# Mutating a minibinder against a DUF4065 domain-containing protein

The target was a DUF4065 domain-containing protein from Alphaproteobacteria, possibly a single domain of it, and the binder was a 79-residue minibinder.

Target sequence: MYDVRAVANFVLDVAEAHGRNVSNLHINKIVYFLHADFLVAFSRPLVTAKIEAWTYGPVFRELYREFREFGDASIVGRARYLDPETGRKKNAEWHFTCEEEEFLRELVRKYVSMTPGALVAQSHIEGGPWDRTWNHETKTNASMKISDEAIKSWYERTVKH

Starting design: DILDLMRRTYRYVRDSDFDGKKFKPKPIRLVYDEDDDDYYILFESDGEYYAIRLSWDDDDDDYDIYLSRGDKEIRIELR

Backbone model:
């Protein structure tokens, strides 16, 4: 599994290479759909970070906090993590395998070309992972956490959509 | 109680193996990130640098625990 900040920096690298700007809302949805697609394709999670159901769709709280200073504006710069050698923050680096990078790069090109609103709408699909969590279909579960099981189960059934 | 959790977590990791080799961890330092309210245990093993991150989850009223090397990360569950 990968650090969500490293995956986000990969998204930013691809977006920049294609002259695209992304906001905090946009990148959270992109990483969510990358994680979902990766779960289906590789049968293992892309990121370790927890996913929460928020008003405007799935969010990685850690990633949202990282880019909070930009509000609704385009992100400038990169996510950072603690360097265990120095004890100081540095830009998170990504090191995907060749197969993983090829898979993710093609998807990032697709998702950065979609509007944030289109991605939000797709994440809200009736009966989907966000929808079931947000509407609390399980009365005994107060958690707004979206599980990898729910994501994989849904997108496996709907892969041809 | 955070110090006790950090000690238990370090002991758990010390007795683990990673990538098929046993750890020989040499602690470097403890770090507190007040912006994110994260605690770190930094260590070195066989020339590689690792971080244990304890991150408070408001919704669960509990710490999430991660072990990382570079961009690779796993979640740890203690008993």
């Amino acid at each position: 599994m990968y650090d969500v900040r490293a995956v986000a920096n990969f998204v930013l690298d691809v977006a920049e290479a294609h002259g695209r700007n992304v906001s905090n809302l946009h990148i959270n949805k992109i990483v969510y759909f990358l994680h979902a697609d990766f779960l289906v394709a590789f049968s293992r999670p892309l990121v370790t970070a927890k996913i929460e159901a928020w008003t405007y769709g799935p969010v990685f709280r850690e990633l949202y906090r990282e880019f909070r200073e930009f509000g609704d504006a385009s992100i400038v710069g990169r996510a950072r993590y603690l360097d265990p050698e120095t004890g100081r923050k540095k830009n998170a680096e990504w090191h995907f395998t060749c197969e993983e990078e090829e898979f993710l790069r093609e998807l990032v090109r697709k998702y950065v070309s979609m509007t944030p609103g289109a991605l939000v709408a797709q994440s809200h699909i009736e009966g989907g992972p966000w929808d079931r969590t947000w509407n609390h279909e399980t009365k005994t579960n107060a958690s707004m956490k979206i599980s990898d099981e729910a994501i994989k189960s849904w997108y496996e059934r709907t892969v041809k959509h | 109680d955070i110090l006790d959790l950090m000690r238990r977590t370090y002991r758990y990791v010390r007795d683990s193996d990673f990538d098929g080799k046993k750890f020989k961890p040499k602690p470097i330092r403890l770090v507190y990130d007040e912006d994110d309210d994260d605690y770190y245990i930094l260590f070195e093993s066989d020339g590689e640098y690792y971080a244990i991150r304890l991150s408070w989850d408001d919704d669960d009223d509990d710490y999430d625990i991660y072990l990382s090397r570079g961009d690779k990360e796993i979640r740890i569950e203690l008993r």

All structures and effects of mutations described here came from a predictive model, not from measurement.

The starting design met the target with five strands and their loops. Binder V31, Y40, L42 and Y49 gathered around target L82 and P84, a largely nonpolar patch. Binder D57, D60 and D64 formed salt bridges with target K50, and D57 and D60 also reached target K145. Binder D71 and E73 made backbone hydrogen bonds with the target's N-terminus, at D3 and M1.

Each mutant was built on the best design so far, the current lead, and compared with it.

## 1. Y49R/R75Y

Binder Y49, on strand 3, rested against target P84 and E85. Binder R75, on strand 5, lay along target K50 and hydrogen-bonded to the backbone of target T48. In this mutant, the predicted bond with the target was far weaker than in the starting design.

R49 kept its neighbors and added hydrogen bonds to their backbone. Y75 stayed with target T48 but left K50, and binder D57 and D60 lost their salt bridges to target K145. These losses may have outweighed the new bonds, though either mutation could be responsible.

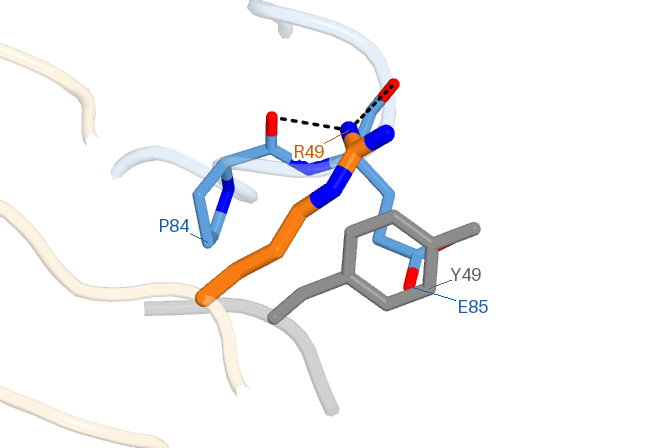
Y49R beside target P84 and E85, with the old side chain gray, the new one orange and target residues blue. The close-ups each come from a single predicted structure, whose polar contacts are dashed; the text goes by what most predictions agree on, which may be fewer bonds.

## 2. Y50L/D60A

Binder Y50 only grazed target P84, while D60, in a loop, bridged target K50 and K145. Introducing Y50L/D60A lowered the predicted affinity.

L50 remained marginal, A60 made no lasting contact, and binder D57 also let go of target K145. Removing a carboxylate from beside two lysines was a plausible cost, although Y50L may have contributed.

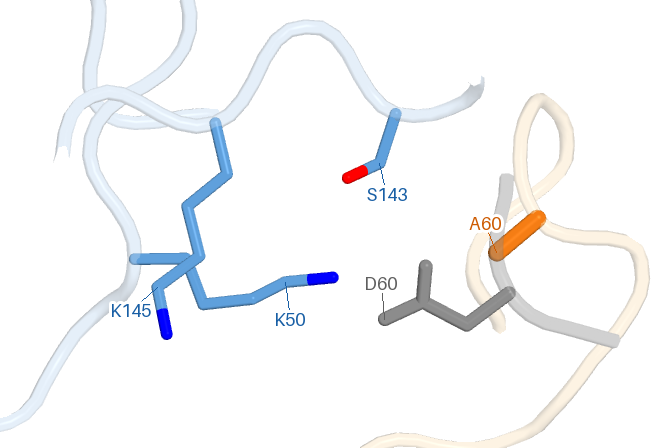
D60A with target K50, S143 and K145.

## 3. D71N/I74V

Binder D71, in a loop, nestled against target Y2, W94 and H95 and hydrogen-bonded to the backbones of D3 and H95. Binder I74 brushed target M1 and T48. The mutant was predicted to bind worse.

N71 kept the bond to target D3 but lost W94 and the bond to H95. V74 settled against target M1, and binder E73 lost a hydrogen bond to target T48. The pair seemed to disturb the fit around strand 5.

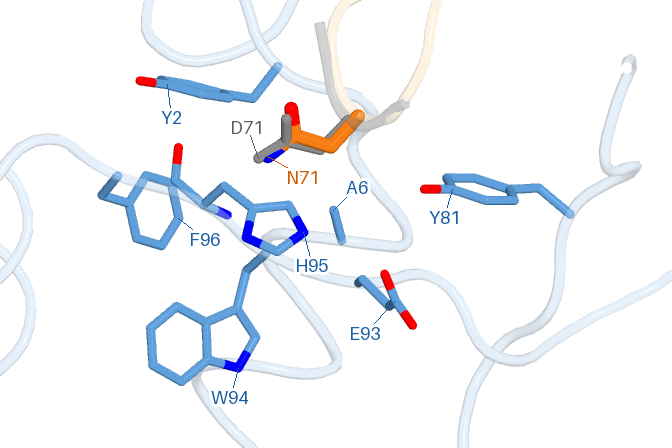
D71N among target Y2, W94, H95 and their neighbors.

## 4. R29E/E73Y

Binder R29, on strand 1, hydrogen-bonded to the backbone of target T86. Binder E73 paired with the backbone of target M1 and hydrogen-bonded to T48, but sat near the negative D3. Predicted binding after R29E/E73Y was far weaker.

E29 barely reached target G87; unlike arginine, glutamate cannot donate a side-chain hydrogen bond to a backbone carbonyl. Y73 gained hydrogen bonds to target D3 and R5 but gave up the one to T48. Either loss could have mattered.

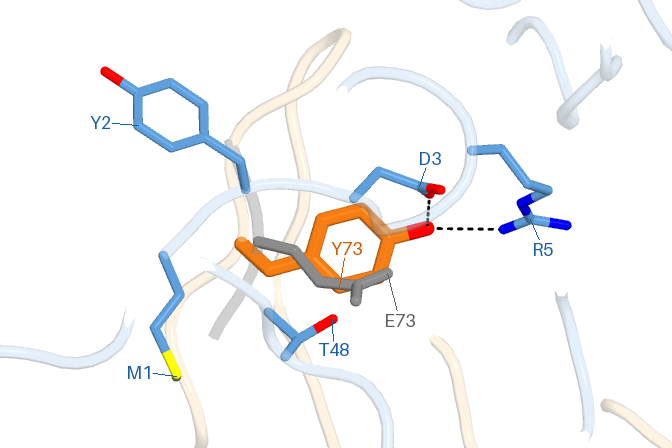
E73Y with target M1, Y2, D3, R5 and T48.

## 5. R53T/D71Q

Binder R53, on strand 3, formed a salt bridge with target E62 while sitting near the positive R5. Binder D71 lay against target Y2, W94 and H95. For this mutant, the modelled interface bound worse.

The binder shifted on the target. T53 lost the salt bridge, Q71 moved to target D3, Y81, A92 and E93, and binder D33 parted from target K89. Shortening one side chain and lengthening the other probably unsettled the original placement.

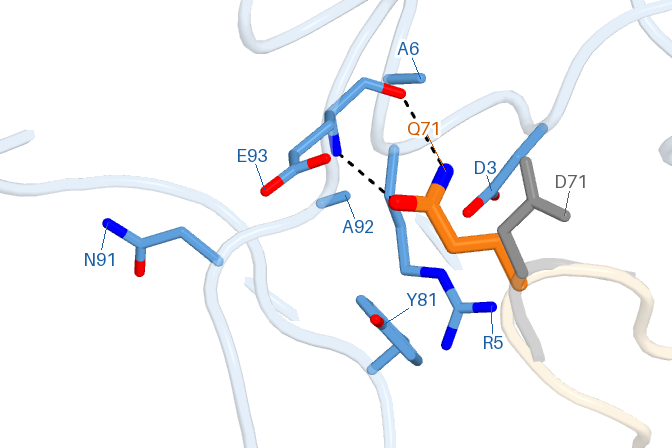
D71Q near target D3, Y81, A92 and E93, with the old binder laid onto the new pose.

## 6. D35E/E77R

Binder D35 and E77 both sat in loops, with no consistent hold on the target. Per the model, D35E/E77R probably boosted affinity.

E35 just reached target R68, and R77 stayed clear. Hydrogen bonding to target T48 rearranged a little, but the contacts did not explain the gain. Both mutations were carried forward in the new lead.

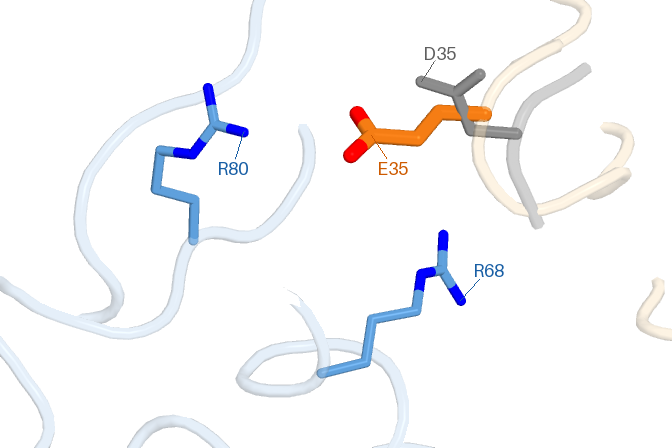
D35E with target R68 and R80.

## 7. I28V/Y50I

Binder I28, in a loop, and Y50, on strand 3, each touched target P84 only lightly. In this mutant, the computed bond with the target was far weaker than in the current lead.

Neither new residue kept a steady contact. Binder R29 lost target T86, Y49 lost P84, and D71 lost Y2. The larger original side chains may have supported the residues that do the binding, which would also fit the decline with Y50L/D60A.

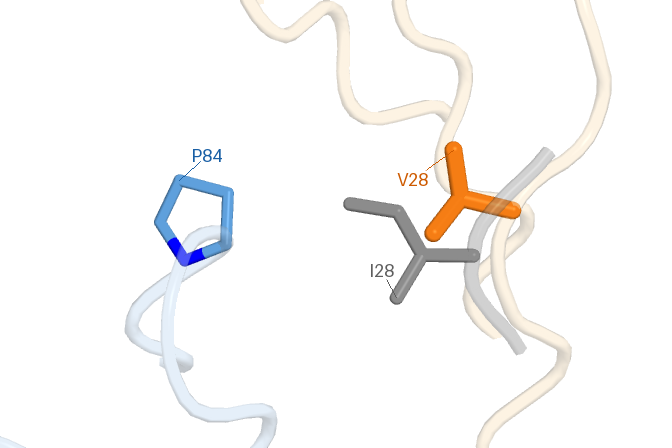
I28V beside target P84.

## 8. Y40H/A51L

Binder Y40, on strand 2, leaned on target L82, and A51, on strand 3, skimmed target P84. Introducing Y40H/A51L reduced the predicted affinity.

Both new side chains met target L82, and nothing else changed appreciably. Histidine may have been a poorer, more polar partner for that leucine, or L51 may have crowded the patch.

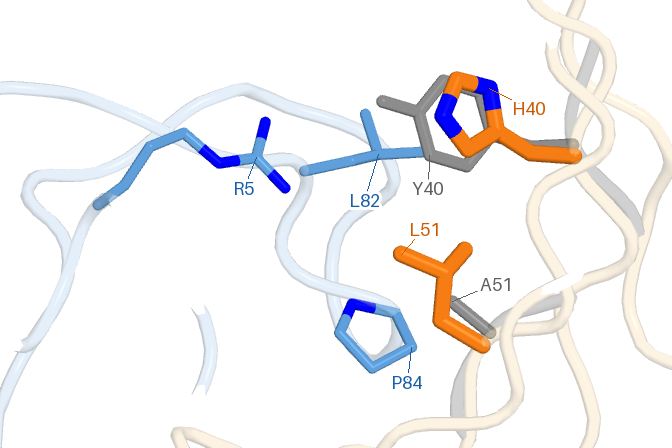
Y40H and A51L with target R5, L82 and P84.

## 9. D71N/E73Q

Binder D71 and E73 held the target's N-terminus through their backbones, with the E73 carboxylate near target D3. The mutant was predicted to bind about as well as the current lead, which was retained.

Both backbone pairings survived. Q73 replaced the repulsion from target D3 with a hydrogen bond and kept its bond to T48. This time N71 retained target W94 and the bond to H95. Similar-sized amides thus seemed acceptable, so D71N alone may not explain mutant 3.

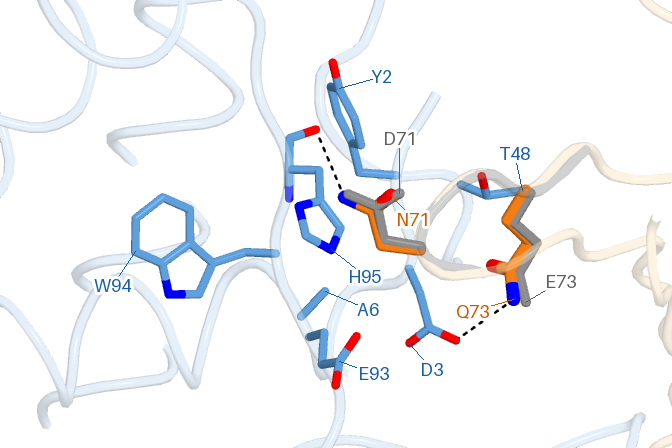
D71N and E73Q with target Y2, D3, T48, W94 and H95.

## 10. D36Y/D61G

In the current lead, binder loop residue D36 formed salt bridges with target R65 and K89 but lay near the negative E66. Binder D61 had no regular target partner. Predicted binding after D36Y/D61G was stronger.

Y36 lay against target R65 and E66 and hydrogen-bonded to E66, while binder Y66 came against target E62. A neutral ring with a hydroxyl plausibly suited this mixed-charge helical surface better than an acid. G61 made no contact but might have helped by freeing the backbone. Both mutations joined the lead.

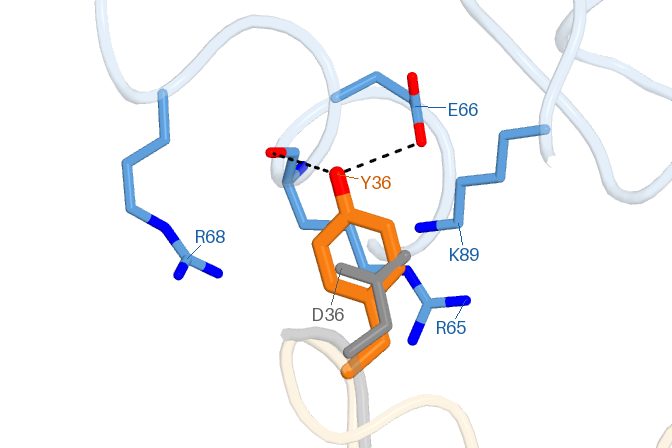
D36Y with target R65, E66, R68 and K89.

## 11. L42Y/R75Y

Binder L42, on strand 2, covered target L82 and P84. Binder R75 ran along target K50 and bonded to the T48 backbone. For this mutant, the modelled interface bound far worse.

Y42 kept both partners. Y75 stayed against target K50 but made no hydrogen bond to T48. Both mutants containing R75Y had fallen steeply, suggesting that a rigid ring fits poorly there, although it was never tested alone.

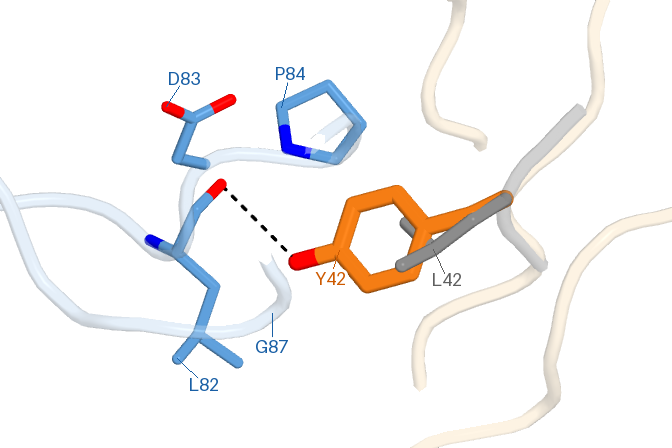
L42Y with target L82, D83, P84 and G87.

## 12. F23L/P27N

Binder F23 and P27 were loop residues that did not engage the target. Per the model, F23L/P27N probably raised affinity.

The replacements made no direct contact either. However, binder R29 moved its hydrogen bonding from target T86 to the backbones of P84 and E85, and binder D59 regained a salt bridge to target K145. A reshaped loop may have repositioned R29. Both mutations were carried forward.

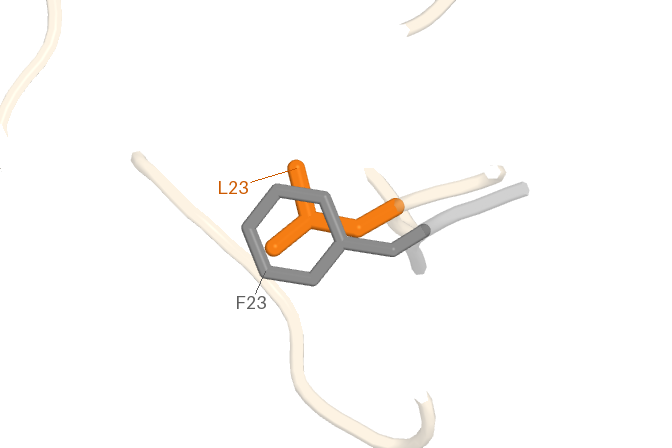
F23L, with no target residue close enough to be drawn.

## 13. A51F/S55Q

On strand 3, binder A51 lay at the edge of target P84, and S55 just brushed target R65. In this mutant, the predicted bond with the target was far weaker than in the current lead.

F51 pressed against target L82 and P84, while Q55 only grazed target R61 and E62. As with A51L, a larger side chain added contact within a poorer design, hinting that position 51 has little room.

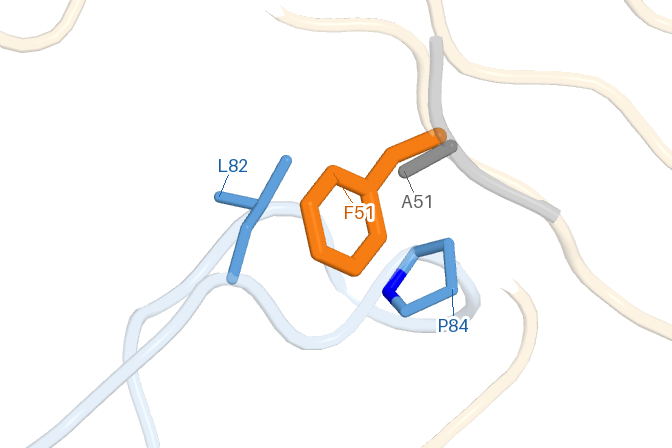
A51F against target L82 and P84.

## 14. E35V/L42F

Binder E35 now formed a salt bridge with target K89, and L42 still covered target L82 and P84. Introducing E35V/L42F left the predicted affinity about the same, and the lead stood.

V35 gave up the salt bridge, while F42 kept both partners. Unless the effects cancelled, that bridge was dispensable and position 42 could take a ring. This pointed to R75Y, or the hydroxyl of Y42, as the trouble in mutant 11.

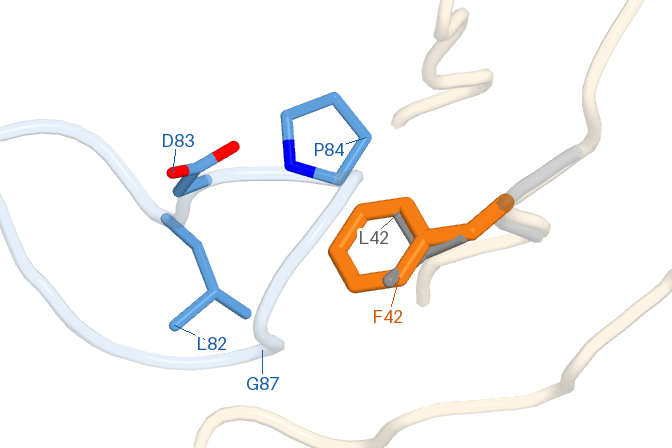
L42F with target L82, D83, P84 and G87.

## 15. Y49F/E73W

Binder Y49 rested on target P84 and E85. Binder E73 lay against target D3 and T48, with backbone bonds to M1 and T48. The mutant was predicted to bind far worse.

F49 kept the same neighbors. W73 bonded to target D3 but, like Y73 earlier, lost hydrogen bonding to T48, which Q73 had preserved. Binder D38 also lost a salt bridge to target R65. Bulk at 73 was the likelier cause, though the missing hydroxyl at 49 could have counted.

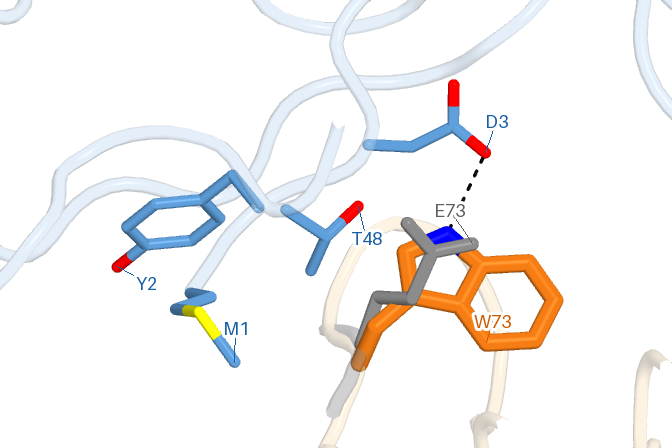
E73W with target M1, Y2, D3 and T48.

## 16. D60W/I74Y

Binder D60 bridged target K50 and K145, and I74 lightly touched target M1 and T48. Predicted binding after D60W/I74Y was weaker.

W60 lost both salt bridges and only skimmed target S143 and K145, while Y74 lay against target M1. The result echoed D60A, suggesting that the charge mattered. It also echoed I74V, where closer contact with M1 accompanied a decline.

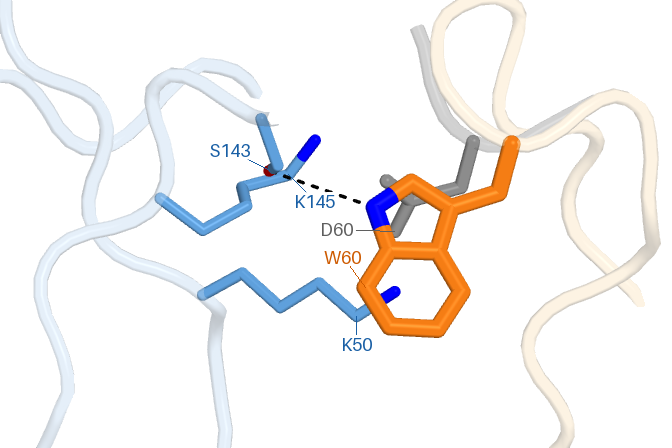
D60W with target K50, S143 and K145.

## The final design

The best design was mutant 12, carrying F23L/P27N/D35E/D36Y/D61G/E77R. It was predicted to bind far better than the starting design, with a confidently modelled interface.

Final sequence: DILDLMRRTYRYVRDSDFDGKKLKPKNIRLVYDEEYDDYYILFESDGEYYAIRLSWDDDDGDYDIYLSRGDKEIRIRLR

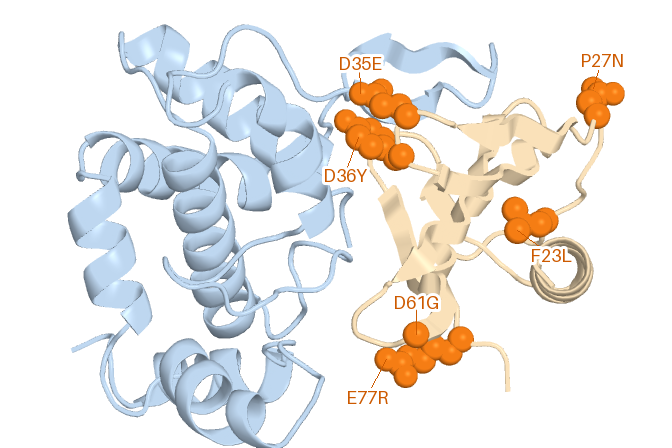
The final complex, with the target pale blue, the binder pale orange and side chains that differ from the start as orange spheres.

## What this target wants from a binder

Mutations always came in pairs, so preferences at single positions remain inferences.

Around target L82 and P84, the predictions favored binder Y40 and Y49, leucine or phenylalanine at 42, and a small alanine at 51, with R29 donating hydrogen bonds to the nearby target backbone. Target K50 and K145 appeared to want acids, particularly binder D60, accompanied by D57, D59 and D64. Along the target helix bearing E62, R65 and E66, the favored arrangement used binder Y36 and Y66, with D38 and R53 supplying opposite charges.

At the target's N-terminus, the predictions favored preserving the backbone bonds from binder 71 and 73. Aspartate and glutamate served there, as did asparagine and glutamine together, with I74 and R75 alongside.

The predictions argued against aromatic rings at binder 73 and 75, extra bulk at 51, removing the charge at 60, and replacing Y50 with an aliphatic residue. Every gain involved loop mutations and left the central strand contacts largely intact, whereas added contact alone was a poor guide to predicted affinity.